# Editing a nanobody against the quinol monooxygenase YgiN

The starting design was a 125-residue nanobody that sat against a mostly helical face of YgiN, a quinol monooxygenase from Actinomycetes. All structures and binding effects described here were computed, not measured.

Target sequence: MTLCHPPLTGAEIAIIGQGVIDESRRADLMERLEVLRRIAADEPGTLAWQWYCDLKDPSVLCVYELYSDREALDLHREHVLHLLPGVGECFSTPIAPRRVRPMASRA

Starting nanobody: QVQLVESGGGVVQPGRSLRLSCAASGSISGIILMGWYRQAPGKQRELVASIVVDGSLTNYADSVKGRFTISRDNSKNTMYLQMNSLKPEDTAVYYCYALQRVRVGPDSRRIASYWGQGTQVTVSS

A model of the two together, with the target as the first chain:
Amino acid sequence: MTLCHPPLTGAEIAIIGQGVIDESRRADLMERLEVLRRIAADEPGTLAWQWYCDLKDPSVLCVYELYSDREALDLHREHVLHLLPGVGECFSTPIAPRRVRPMASRA
Amino acid sequence: QVQLVESGGGVVQPGRSLRLSCAASGSISGIILMGWYRQAPGKQRELVASIVVDGSLTNYADSVKGRFTISRDNSKNTMYLQMNSLKPEDTAVYYCYALQRVRVGPDSRRIASYWGQGTQVTVSS
């Protein structure tokens, strides 16, 4: 059974994190995130790129991104770096991303 | 292919203004955004400003906010950077940048990026 799409190889890098939206900028943020999502959708090494609202606090935005390897992550960053200042301005508490990898089933 | 040609650079005194232009030509369909980067001697290339073609969304580096304004004339496929209140720290080669969504098959797309050759801006007394 595959819990992720596509199946993981073990070389993947995921980004998880959360931030608090400046509510006066929510509409602006959604528009900016749509631009980022469209870029991500056309990057072959970007396997998932998703943003969620916290179930208890709709001002808390959670991020999940999945890249096939380091090169894919770096390429995504190069494509979106110039957009990040505008995204950052929409948060009252900035996203603090954590980089994680698939948990090995055994050695 | 997209070609980007910058113009408008020069030598000016501090406090003065310059307006940079970047004309995009060639196969320009699918350009998502255009922007300006700069590189001063001995420093890394850094973002100055960018503009999303479809939504007029803009992004600025903190160092230029309130002084620089990015804009685009969609009918001419030309992007502009109005640089006011110039400081010696703004001295750099300014590069135009574009990001394009390119169709490479019926259900397949890629992201392509393009750089101009650069235009020198020098702010000195």

Residues are numbered sequentially along each chain, not by an antibody convention. Target His82 lay at the centre of the interface, surrounded by the binder's Leu33, Tyr37, Leu47, Ser50 and Tyr97. On one side, the binder's CDR2 loop met target Glu31, Arg32, Val35, Leu83 and Gly86, while its framework Lys65 paired with target Glu89. On the other, CDR3 covered target Ile39, Asp42, Pro44 and His79.

Every edit was made in the nanobody. Each design was built from and compared with the best one so far, called the reference, which at first was the starting design.

1. The Asn59Thr/Leu99Lys variant showed far poorer predicted binding. In CDR2, Asn59 had hydrogen-bonded to target Arg32 and the backbone of target Gly86; in CDR3, Leu99 had rested on target Ile39 and His79. The variant could not be placed reliably. Threonine may have lacked the reach for those bonds, and lysine brought charge to a nonpolar contact, but the two effects could not be separated.

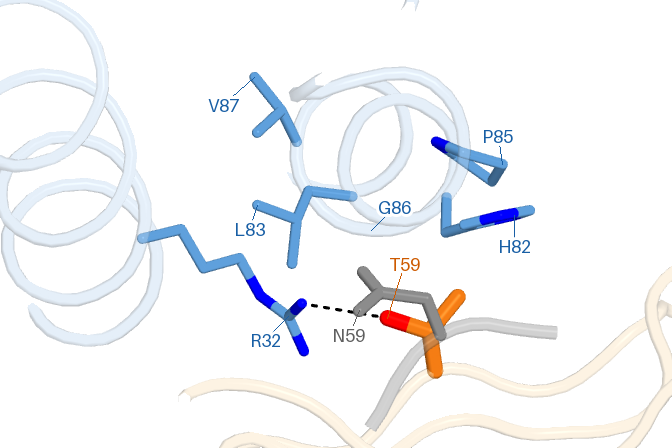
Asn59Thr near target Arg32, Leu83 and Gly86, with the old side chain gray, the new one orange and target residues blue. Dashes in these pictures mark polar contacts in a single prediction; only those that persist from model to model count as bonds in the text.

2. In the model, binding after Arg101Met fell far below that of the reference. Arg101, in CDR3, had lain against target Asp42 and formed a salt bridge with it. Methionine is long and flexible but uncharged, and with it no dependable binding position emerged. This single edit suggested that the charge pair helped anchor the loop.

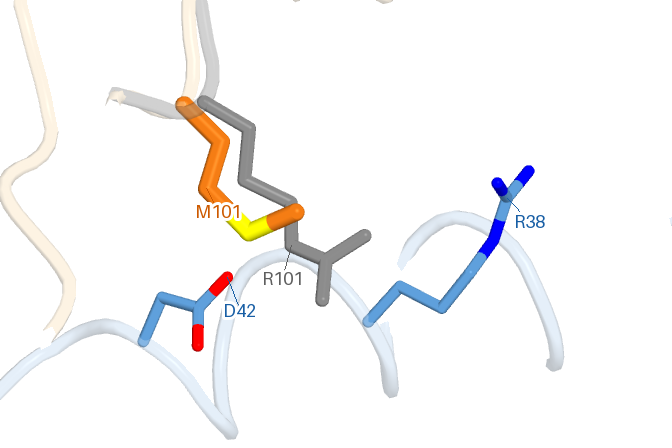
Arg101Met, overlaid on the reference pose, near target Arg38 and Asp42.

3. The sequence containing Leu99Ala was predicted to bind much more loosely. Alanine offered only a methyl group where the CDR3 leucine had spanned target Ile39 and His79, and the arrangement of the complex became uncertain. Since no charge was introduced, the likely cause was the loss of nonpolar bulk.

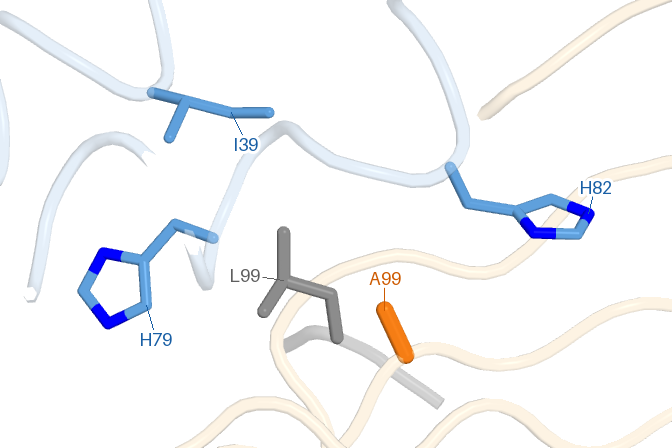
Leu99Ala beside target Ile39, His79 and His82.

4. With Leu99Pro/Arg101Gly, recognition of the target was expected to deteriorate sharply. The nanobody shifted: Pro99 met target Leu83 instead of Ile39 and His79, and Gly101 only grazed target Asp42. Binder Ile32 gained a contact with target Ile39, but Leu47, Thr58 and Asn59 lost theirs with target His82, Arg32 and Leu83, respectively. Edits confined to CDR3 had thus disturbed the opposite side of the modelled interface.

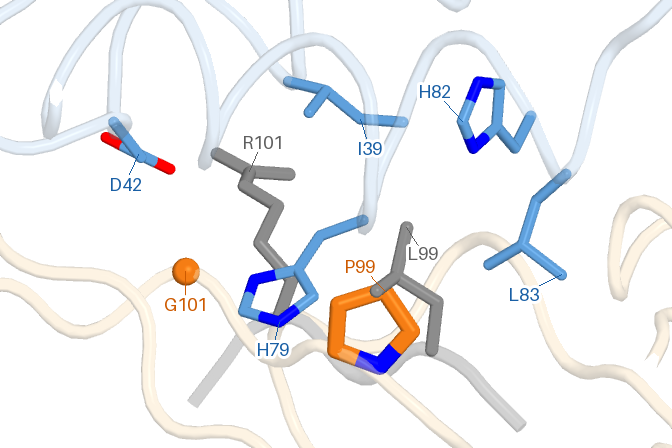
Leu99Pro/Arg101Gly with target Ile39, Asp42, His79 and Leu83.

5. Val52Leu/Leu99Asn was computed to be a far looser binder than the reference. Val52, in CDR2, had touched target Val35, and no trustworthy structure showed where the larger leucine went. Polar asparagine was probably a poor substitute for Leu99 against target Ile39, although crowding at position 52 may also have contributed.

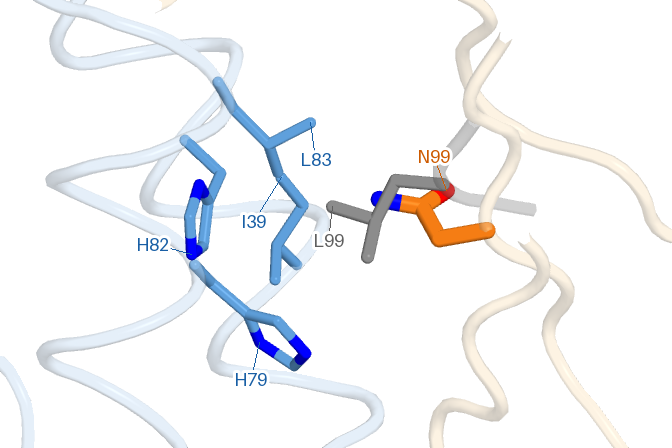
Leu99Asn among target Ile39, His79, His82 and Leu83.

6. The Gly30Asn edit was about neutral for predicted affinity. Neither residue at this CDR1 position made a lasting contact with the target, so the added amide apparently had nothing to engage or obstruct. The edit was not carried forward.

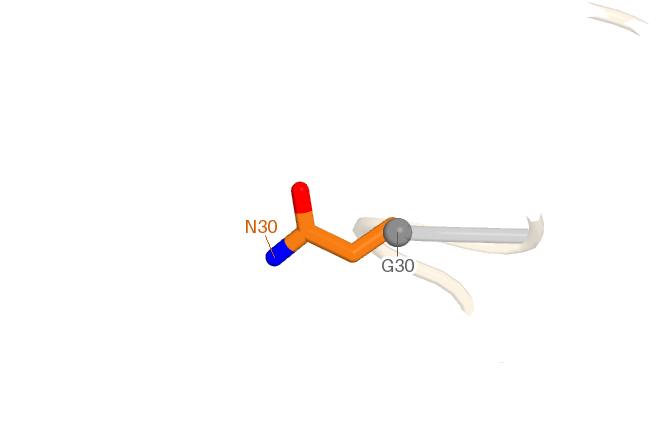
Gly30Asn, with no target residue near enough to be drawn.

7. The Asn59Arg variant showed much poorer binding in the model. Asn59 had hydrogen-bonded to target Arg32 and Gly86 while leaning on target Leu83; the variant had no well-defined position. A longer, positively charged side chain probably crowded this spot or was repelled by target Arg32.

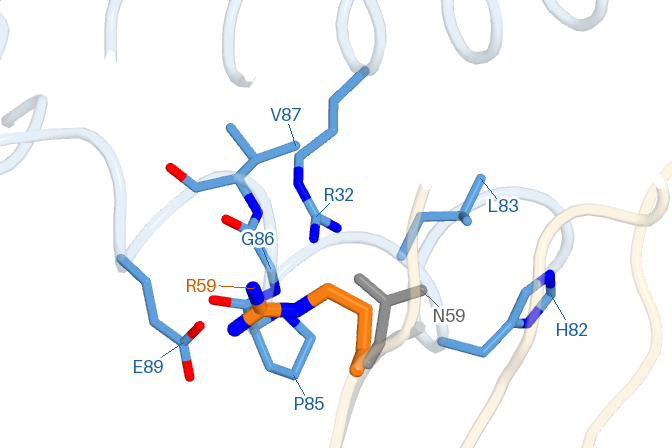
Asn59Arg, overlaid on the reference pose, near target Arg32, Leu83, Gly86 and Glu89.

8. Computed binding after Tyr97Glu/Leu99Asp dropped steeply relative to the reference. These CDR3 residues had together covered target His82, His79 and Ile39. No reliable complex was obtained, but carboxylates are costly to remove from water, and two neighbouring ones would plausibly resist burial against this surface.

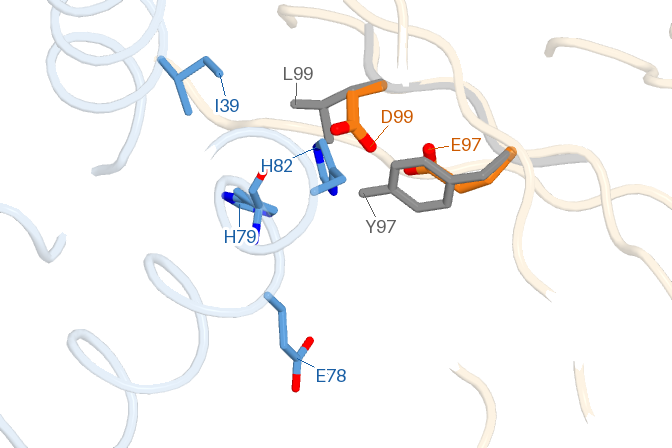
Tyr97Glu/Leu99Asp, overlaid on the reference pose, with target Ile39, Glu78, His79 and His82.

9. The sequence containing Ser50Tyr/Arg110Tyr was predicted to hold the target far more loosely. Ser50, in CDR2, had hydrogen-bonded to the backbone of target His82, while Arg110, in CDR3, had rested on target Pro44. The new contacts could not be determined. A tyrosine ring may not have fitted where serine approached the backbone so closely, though the edit at 110 could have shared the blame.

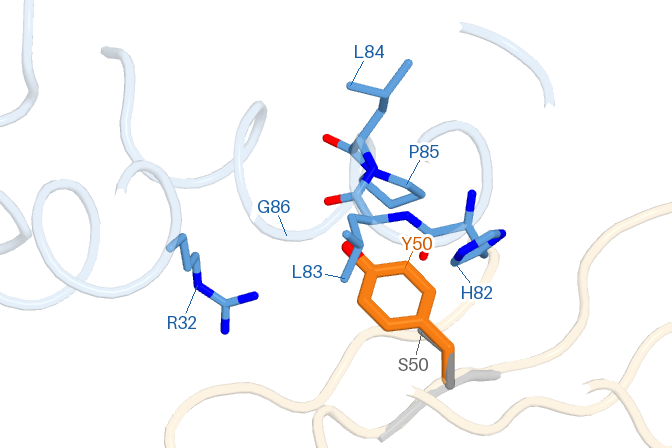
Ser50Tyr, overlaid on the reference pose, near target His82, Leu83 and Pro85.

10. With Gly55Leu/Asn59Gln, recognition of the target was expected to improve, and this design became the reference. In CDR2, Leu55 lay against target Glu31, which glycine had scarcely reached. Gln59 touched target Leu83 and Gly86 but lacked the hydrogen bonds of asparagine in this structure. The added packing may have helped, but neither edit could be credited alone.

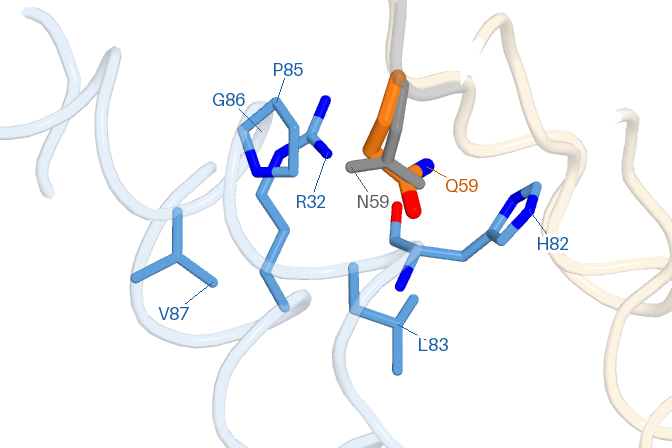
Asn59Gln beside target Arg32, Leu83 and Gly86.

11. Ser50Arg/Arg109Tyr was modelled as a much weaker binder than the reference. Ser50 had hydrogen-bonded to both the backbone and the side chain of target His82, and Arg109, in CDR3, had touched target Asp42. The variant found no convincing placement. Bulk at position 50 was again a suspect, as was the removal of a positive charge beside the target aspartate.

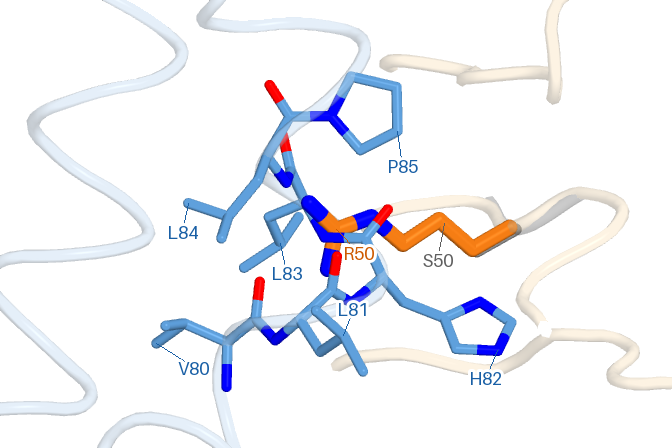
Ser50Arg, overlaid on the reference pose, near target Leu81, His82 and Leu83.

12. The Ile31Leu/Leu55Ser edits enhanced predicted affinity, and both were carried forward. Binder position 31, in CDR1, had no persistent target contact before or after, and Ser55 only brushed target Glu31, so the packing of Leu55 had evidently been dispensable. These local contacts did not explain the gain. Elsewhere, binder Ile32 reached target Ile39 and binder Tyr37 regained a hydrogen bond to target His82, suggesting an indirect adjustment of the fit.

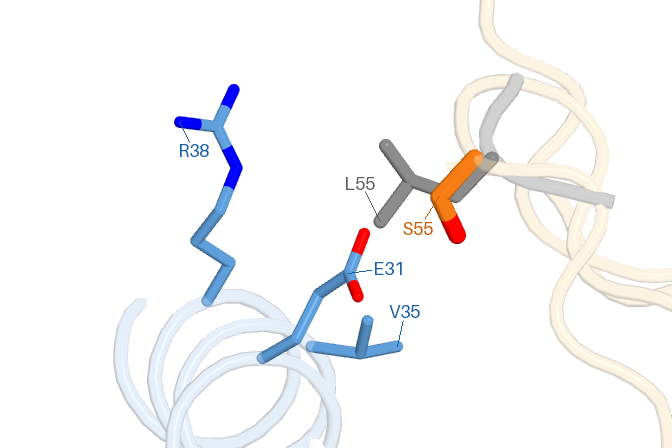
Leu55Ser near target Glu31, Val35 and Arg38.

13. The Gln59Asn variant showed essentially unchanged predicted binding. Restoring asparagine kept the contact with target Leu83 and added hydrogen bonds to target Arg32 and the backbone of target His82 and Gly86. Such bonds replace ones made with water, which may be why they brought no clear benefit. Either amide served, and the reference kept Gln59.

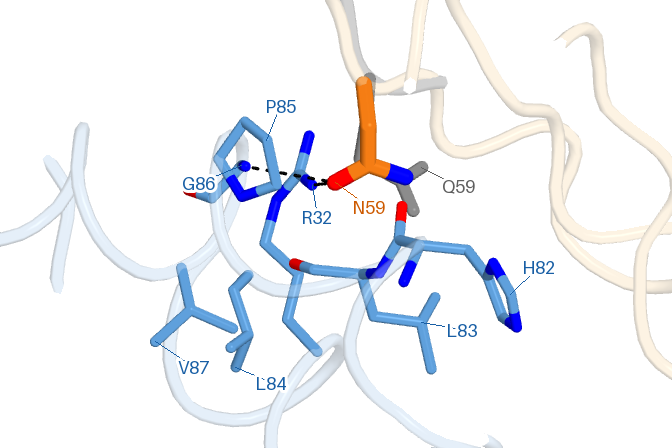
Gln59Asn with target Arg32, His82, Leu83 and Gly86.

14. In the model, binding after Tyr97Leu rose above that of the reference, and the edit was kept. This CDR3 position lost its hydrogen bond to target His82 but still pressed against that residue, while the backbone of binder Ile111 gained a hydrogen bond to target His79. The smaller nonpolar side chain may have let the loop settle more favorably.

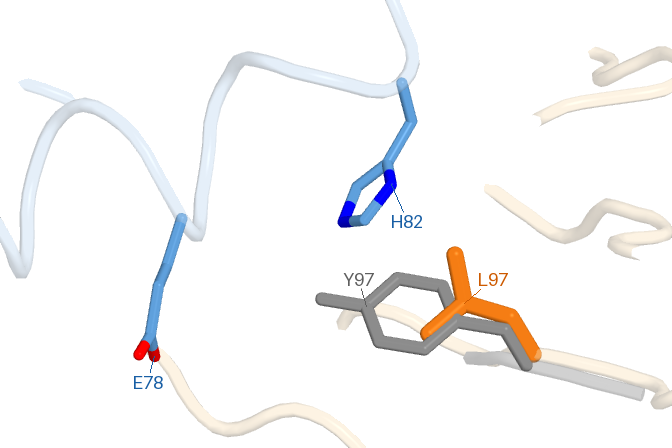
Tyr97Leu beside target Glu78 and His82.

15. The sequence containing Gln59Met/Ile111Arg was computed to bind far more loosely. In the current reference, Gln59 hydrogen-bonded to target Arg32, and Ile111, in CDR3, lay against target Asp42 and His79. The variant's position was unresolved. Methionine lacked the amide, and arginine may have been too long or too polar for the isoleucine's place despite the nearby aspartate; either could have caused the loss.

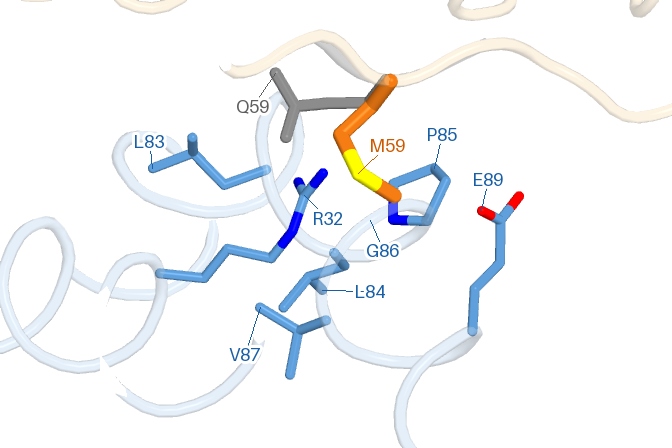
Gln59Met, overlaid on the reference pose, near target Arg32, Leu83 and Gly86.

16. With Leu99Thr/Arg109Glu, recognition of the target was expected to deteriorate. Thr99 still touched target His82 but no longer Ile39 or His79. Glu109 gave up the salt bridge that Arg109 had made with target Asp42, as would be expected of like charges. Binder Ile32, Tyr37 and Leu47 also lost packing. New contacts from binder Leu57 to target Asp28, and from binder Gln59 to target Pro85 and Glu89, apparently did not compensate.

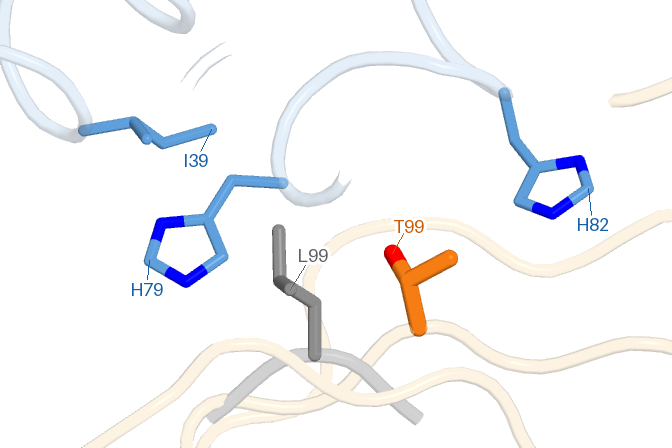
Leu99Thr among target Ile39, His79 and His82.

17. Ile32Ala/Leu97Lys was predicted to be a far looser binder than the reference. In CDR1, Ala32 fell short of target Ile39. Lys97 left target His82 to hydrogen-bond with the backbone of target Glu78, and the bond between binder Ile111 and target His79 disappeared. The new polar contact seemed a poor exchange for the nonpolar packing lost at both edited sites.

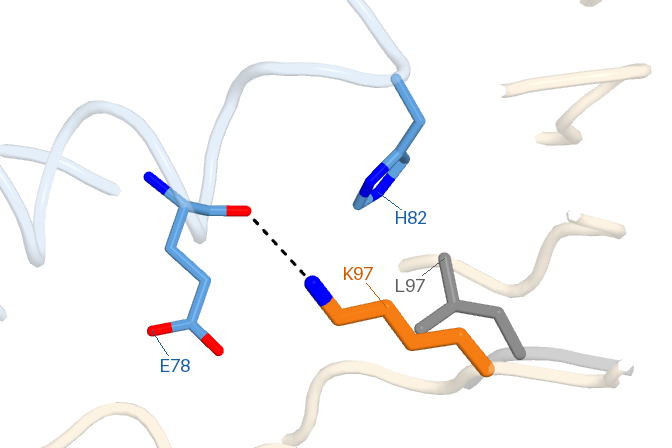
Leu97Lys beside target Glu78 and His82.

18. The Ile111Leu edit was roughly neutral for computed affinity. Leucine stayed against target Asp42 and His79 and also reached target Ile39, although the backbone hydrogen bond to His79 was absent. Binder Gln59 gained a contact with target Pro85, and binder Asp62 no longer sat near the like-charged target Glu89. These changes apparently balanced out, and the reference kept Ile111.

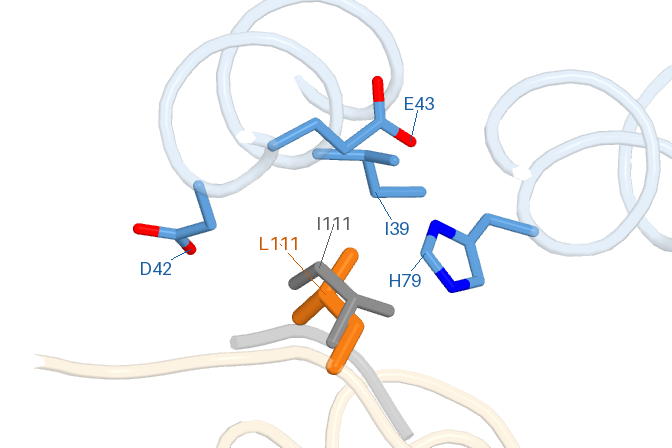
Ile111Leu near target Ile39, Asp42, Glu43 and His79.

The best design overall was design 14, which carried Ile31Leu/Gly55Ser/Asn59Gln/Tyr97Leu relative to the start. It was predicted to bind far better than the starting nanobody, and its interface was modelled with confidence.

Final nanobody: QVQLVESGGGVVQPGRSLRLSCAASGSISGLILMGWYRQAPGKQRELVASIVVDSSLTQYADSVKGRFTISRDNSKNTMYLQMNSLKPEDTAVYYCLALQRVRVGPDSRRIASYWGQGTQVTVSS

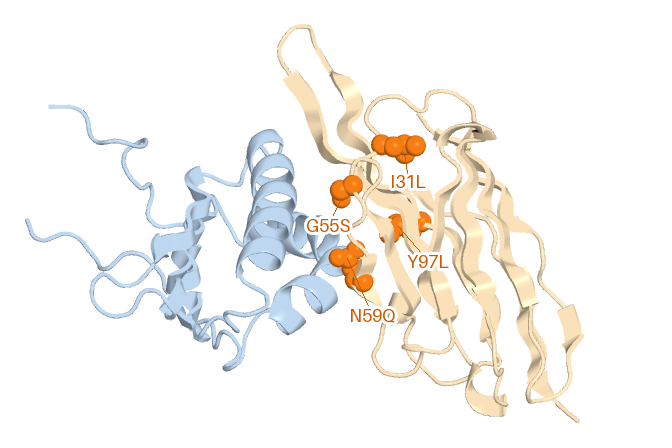
The final complex, with the target pale blue, the binder pale orange and the side chains that differ from the start shown as orange spheres.

The predictions favored a binder that enclosed target His82 with uncharged side chains: leucines at 33, 47, 97 and 99 for packing, and Tyr37 and a small Ser50 for hydrogen bonds. Leucine was preferred to tyrosine at 97. Nonpolar bulk at binder positions 32, 99 and 111 covered target Ile39 and His79, with the clearest evidence for Leu99 and with isoleucine or leucine acceptable at 111. Around this core, the favored design offered Arg101 and Arg109 to target Asp42, Lys65 to target Glu89, and a neutral amide at 59 to target Arg32 and Leu83. Binder Leu31 and Ser55 were favored as a pair, despite little direct contact.

The predictions argued most directly against shrinking binder Leu99, removing the charge of Arg101 or placing arginine at 59. On the less certain evidence of paired edits, they also disfavored bulky residues at 50, charges at 97, 99 or 111, and an acidic residue at 109 facing target Asp42.